Target, an acetyltransferase from Halogeometricum borinquense (possibly one domain of it): MSVRRARPGEYETLSRLQSFLAEPAPDLLAAADVVGTVFVSTAHRNRPVGYLLAVASDDGCHVAELVVHPEYRRTGRARDLLEALFDERPAESAVTVTVAAGNDAARSLYESVGFEESDCRPGYFDNDDAVVYRRTVE

Starting design, a 71-residue minibinder: GKKWVRHDFQFPILGLKRILEANFPADNKKVLELKKEVDEFLEKNGDDAKKTYKFMNKVAGKLKEIADELR

The site combined a largely nonpolar patch (target L28, A31, V34 and V35) with neighboring strands and a loop bearing Y124. The binder's second helix ran from target Y124 to that patch, its second strand touched target V34, V35 and V55, and its first strand reached target H62, R121 and R134. All structures and binding changes described here are computational predictions, not experimental observations. Each variant was compared with the reference, the best design up to that point, which was initially the starting design.

R18L, on the binder's second strand, left predicted affinity about the same. The arginine had only grazed target S57 and D58, and the leucine grazed S57, so there was probably little to lose. Elsewhere, binder Y53 moved its contact from target Y124 to A25, and binder D8 lost its salt bridge to target R134. The mutation was not kept.

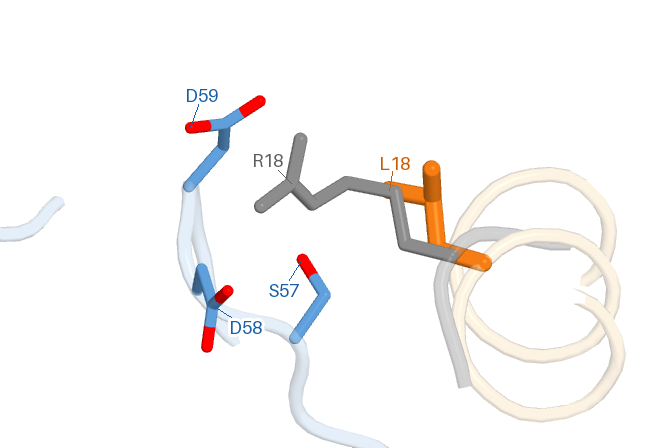
R18L near target S57, D58 and D59, with the old side chain in gray, the new one in orange and target residues in blue. Throughout, dashed lines are the polar contacts of just the one model drawn; the text goes by what most predictions agree on, which may be fewer bonds.

L63F, in the second helix, ranked lower. The leucine had rested against target V35, whereas with phenylalanine the binder could not be placed reliably. A larger, rigid ring may not fit where the leucine did, although there was no trustworthy structure to confirm this.

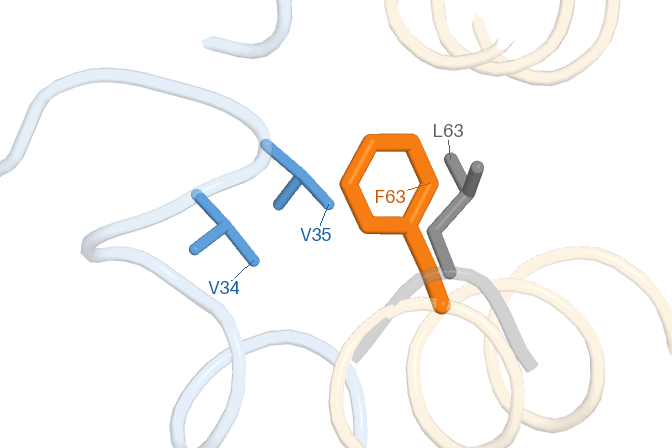
L63F with target V34 and V35.

A60I, a turn earlier in the same helix, was strongly disfavored by the calculation. The alanine's methyl group had lain against target L28, and the isoleucine variant gave no dependable binding arrangement. The likely inference is that the helix passed too close to the target here to admit a bulky, branched side chain.

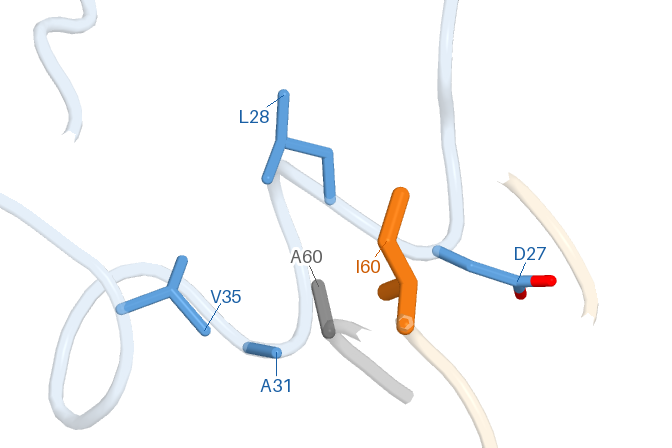
A60I with target D27, L28, A31 and V35.

K64N made little difference to predicted affinity. The lysine, also in the second helix, had touched target A31 and formed a salt bridge with D33, and asparagine kept only the A31 contact. Binder L63 and A67 also lost their contacts with target V35 and V34. The salt bridge seemed dispensable, but the starting design remained the reference.

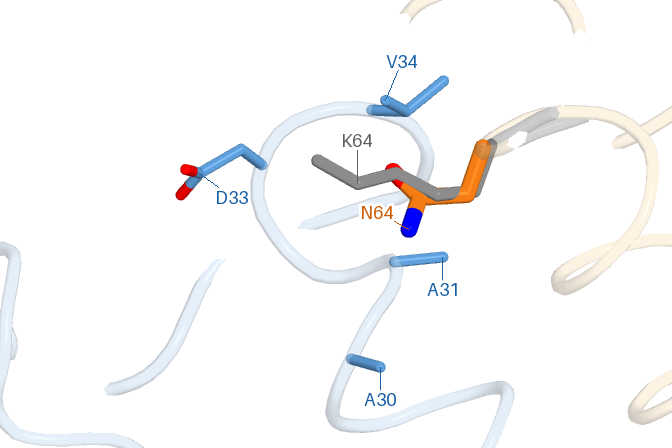
K64N with target A30, A31, D33 and V34.

Y53R, in the second helix, sharply increased predicted affinity. The tyrosine had leaned on target Y124. Arginine instead hydrogen-bonded to the backbone of target E23 and A64 and formed a salt bridge with E65. Its long side chain and charged, hydrogen-donating tip plausibly suited this cluster of oxygen atoms better than an aromatic ring. Meanwhile, binder F11 gained contact with target A94, and binder A49 left target R121. This variant became the reference.

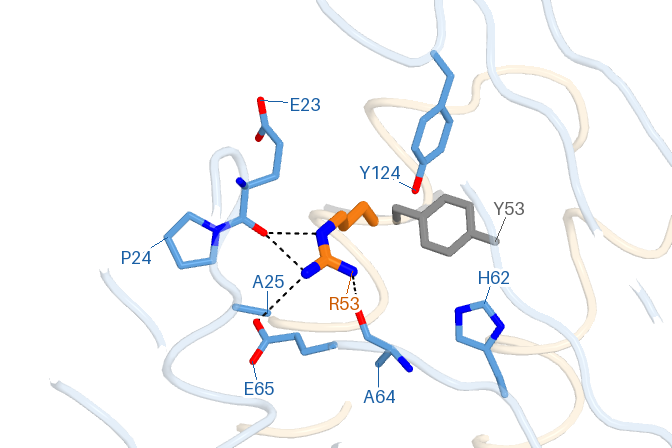
Y53R with target E23, A64, E65, Y124 and nearby residues.

A49D, a helical turn before R53, ranked far lower. The alanine had touched target Y124, and aspartate kept that contact while adding a salt bridge to R121. However, the binder shifted: its F11 left target G60 and C61 for D58, and its W4 met target S118 as its D8 lost a hydrogen bond there. The new charge pair may have cost more in overall fit than it returned.

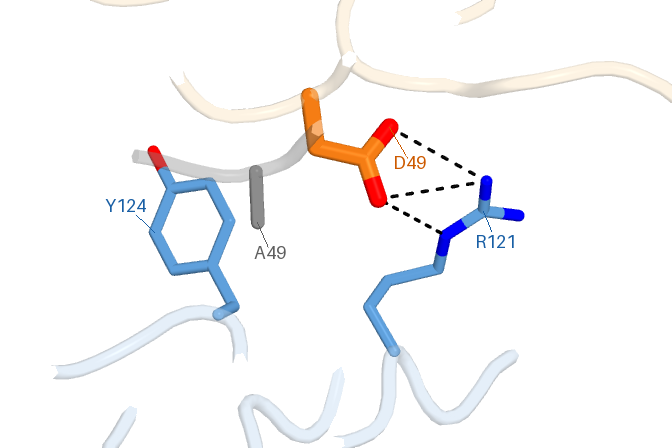
A49D with target R121 and Y124.

With M56I, in the second helix, predicted affinity decreased steeply. The methionine had reached target L28, but isoleucine made no consistent contact with the target. Binder R53 also lost its hydrogen bond to target A64 and its salt bridge with E65. A long, flexible side chain probably both filled this space and helped position the arginine, which the shorter, branched one could not do.

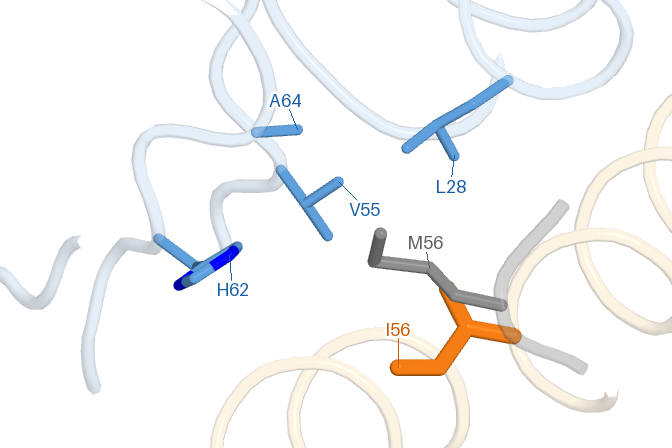
M56I with target L28, V55, H62 and A64.

The calculation heavily disfavored L63K. With lysine replacing the helix leucine that met target V35, no reliable complex emerged. Placing a charge against a nonpolar patch is usually costly. Since uncharged phenylalanine had also ranked lower here, the position seemed to depend on leucine's shape as well as its hydrophobicity.

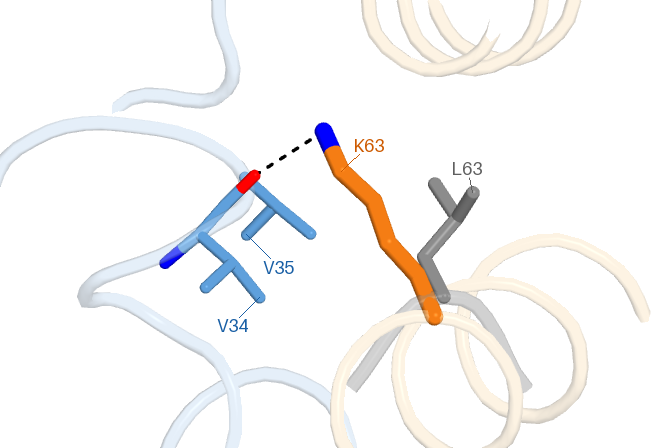
L63K with target V34 and V35.

L16R, on the second strand, produced a large increase in predicted affinity. The leucine had contacted target V35 and V55, while the arginine ended up near target R134, a like charge that cannot itself explain the gain. The binder had shifted, bringing its loop residue L14 against target T98, R121 and Y124. Binder D8 lost its bonds to target S118 and R134, and binder F9 left target R121. The benefit therefore probably came from the new arrangement. This variant, carrying Y53R/L16R, became the reference.

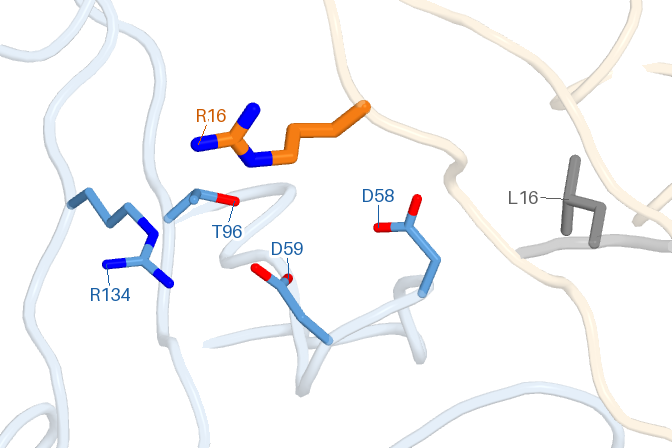
L16R with target D58, D59, T96 and R134, the old binder superimposed on the new pose.

N57V ranked about level with the new reference. This helix asparagine had hydrogen-bonded to target D27 and L28 in the starting design, but by now it only touched A25. Valine touched both A25 and D27. With no hydrogen bond left to sacrifice, a small nonpolar residue apparently served equally well, and the reference stood.

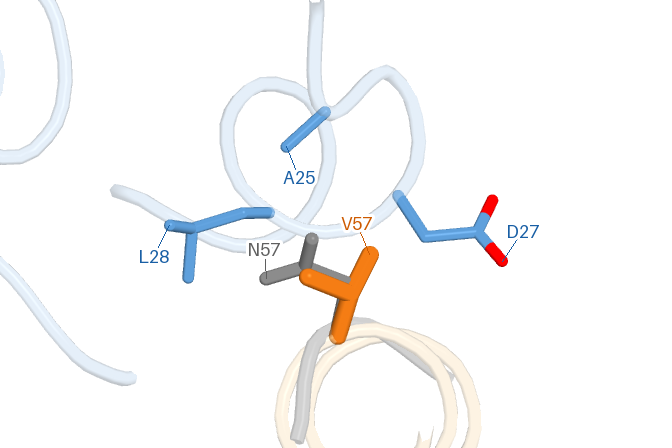
N57V with target A25, D27 and L28.

K17R, on the second strand, was neither favored nor disfavored by the calculation. The lysine lay against target D58 and shared a backbone-to-backbone hydrogen bond with it. Arginine preserved both and added a salt bridge to D58 and further backbone hydrogen bonding involving target S57 and D58. Competition from water may have offset these additions, and the mutation was not carried forward.

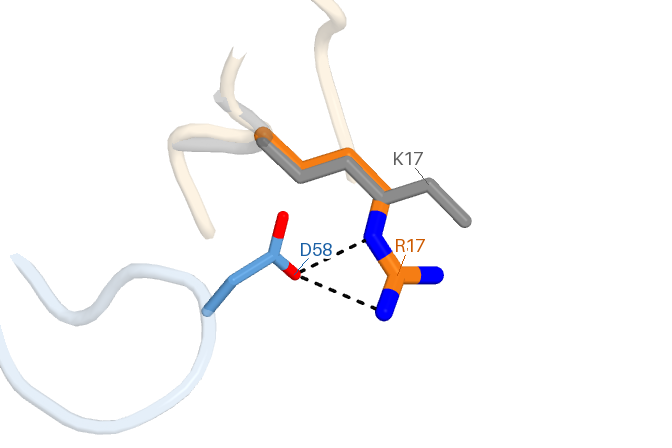
K17R with target D58.

Predicted affinity decreased with L20I, further along that strand. Both leucine and isoleucine contacted target V35, so the contacts did not account for the loss. Branching closer to the backbone may have made for a poorer fit.

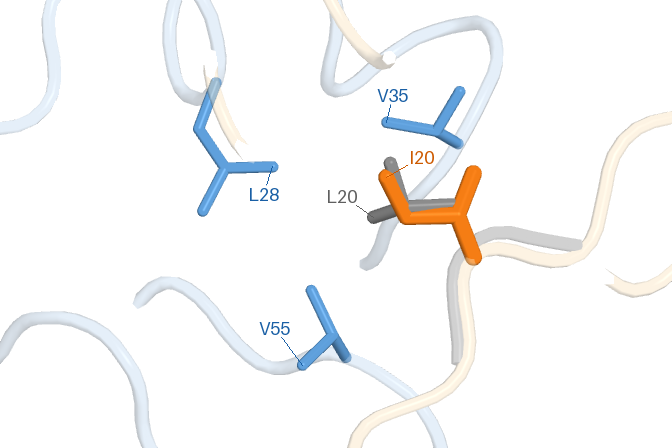
L20I with target L28, V35 and V55.

For L14I, in the binder loop, the ranking hardly moved. Isoleucine retained the leucine's contacts with target R121, Y124 and V132, and exchanged T98 for D119. Binder I13 and R18 gained interactions with target Y124, while binder R53 swapped its backbone hydrogen bond to target E23 for a salt bridge. This surface seemed tolerant of a different nonpolar shape, and the reference was unchanged.

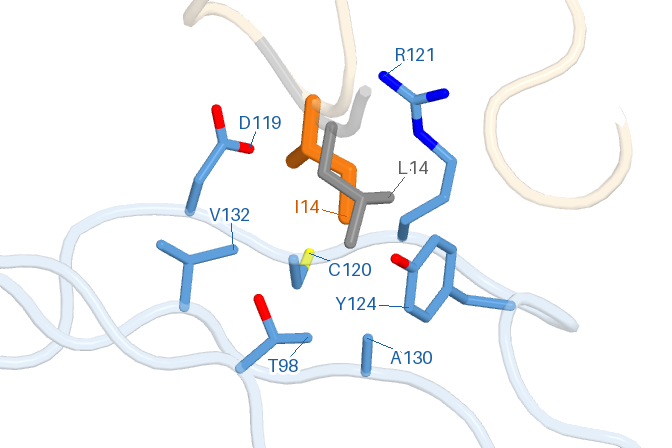
L14I with target T98, D119, R121, Y124, V132 and nearby residues.

L14M left predicted affinity essentially unchanged. Methionine also covered target R121, Y124 and V132 without the T98 contact, and binder R53 hydrogen-bonded to target Y124 in place of the E23 backbone. All the residues tried at position 14 shared the R121, Y124 and V132 contacts, suggesting that nonpolar coverage there mattered more than exact shape. Leucine stayed.

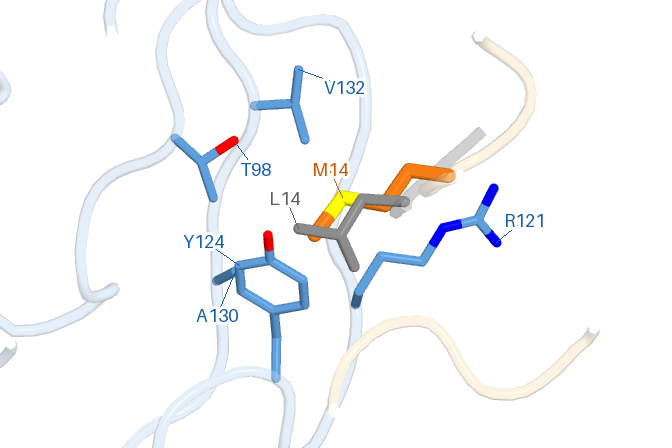
L14M with target T98, R121, Y124, A130 and V132.

R18S ranked alongside the reference. In the shifted complex, this strand arginine lay against target H62 and hydrogen-bonded to it, whereas serine only brushed V55, A56, S57 and H62. Binder R53 traded its hydrogen bond to the target E23 backbone for a salt bridge with E23 and a hydrogen bond to Y124. As with R18L earlier, the arginine appeared to contribute little, though replacing it gained nothing.

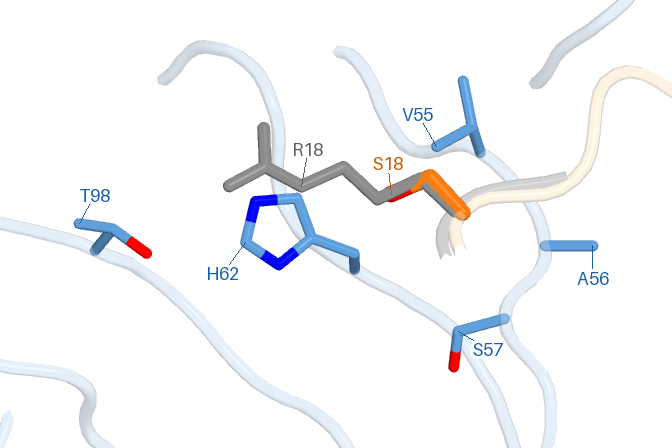
R18S with target V55, A56, S57, H62 and T98.

K50Q, in the second helix, had no appreciable effect on predicted affinity. Glutamine reproduced the lysine's contact with target Y124 and its hydrogen bond to that residue's backbone, but lost the salt bridge to D126. Binder N57 regained interactions with target D27, and binder R53 again switched to a salt bridge with target E23. The charge was either unimportant or compensated for, and the mutation was not adopted.

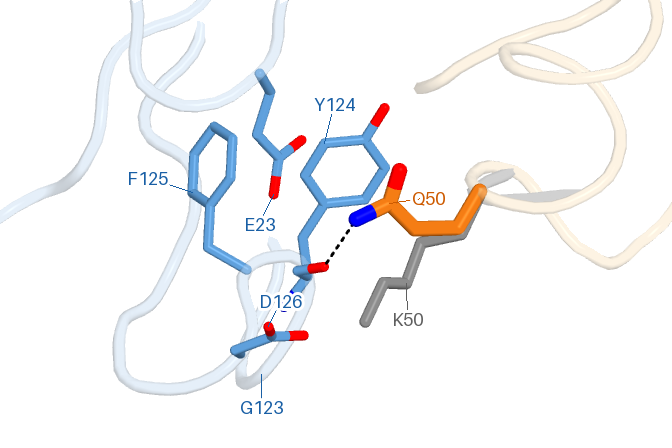
K50Q with target E23, G123, Y124, F125 and D126.

The best design overall carried L16R/Y53R. It ranked far higher than the starting design, and its interface was predicted with confidence.

Final design: GKKWVRHDFQFPILGRKRILEANFPADNKKVLELKKEVDEFLEKNGDDAKKTRKFMNKVAGKLKEIADELR

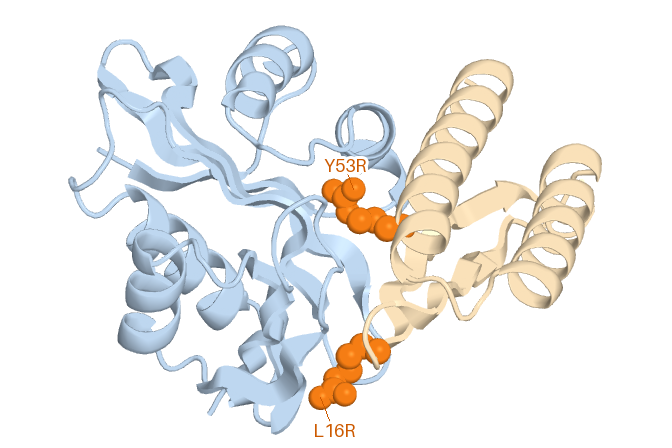
The final complex, with the target in pale blue, the binder in pale orange and the side chains that differ from the start as orange spheres.

For this target, the predictions favor a close nonpolar fit over L28, V34 and V35. On the binder, that means a small alanine at 60, a flexible methionine at 56 and leucines at 20 and 63, with F24 and A67 lying against target V34. They also favor arginine at binder 53, near target E23, although its exact partners varied and its bonds to target A64 and E65 were absent from the final model. Arginine is favored at binder 16 too, apparently for the arrangement that comes with it. There, binder K17 and I19 pair through their backbones with target D58 and A56, and leucine, isoleucine or methionine at binder 14 covers target R121, Y124 and V132.

Binder positions 17, 18, 50, 57 and 64 tolerated the substitutions tried, and added salt bridges were no guarantee of higher predicted affinity. The calculations argue against aspartate at binder 49, against isoleucine at 20, 56 or 60, and against an aromatic ring or a positive charge at 63.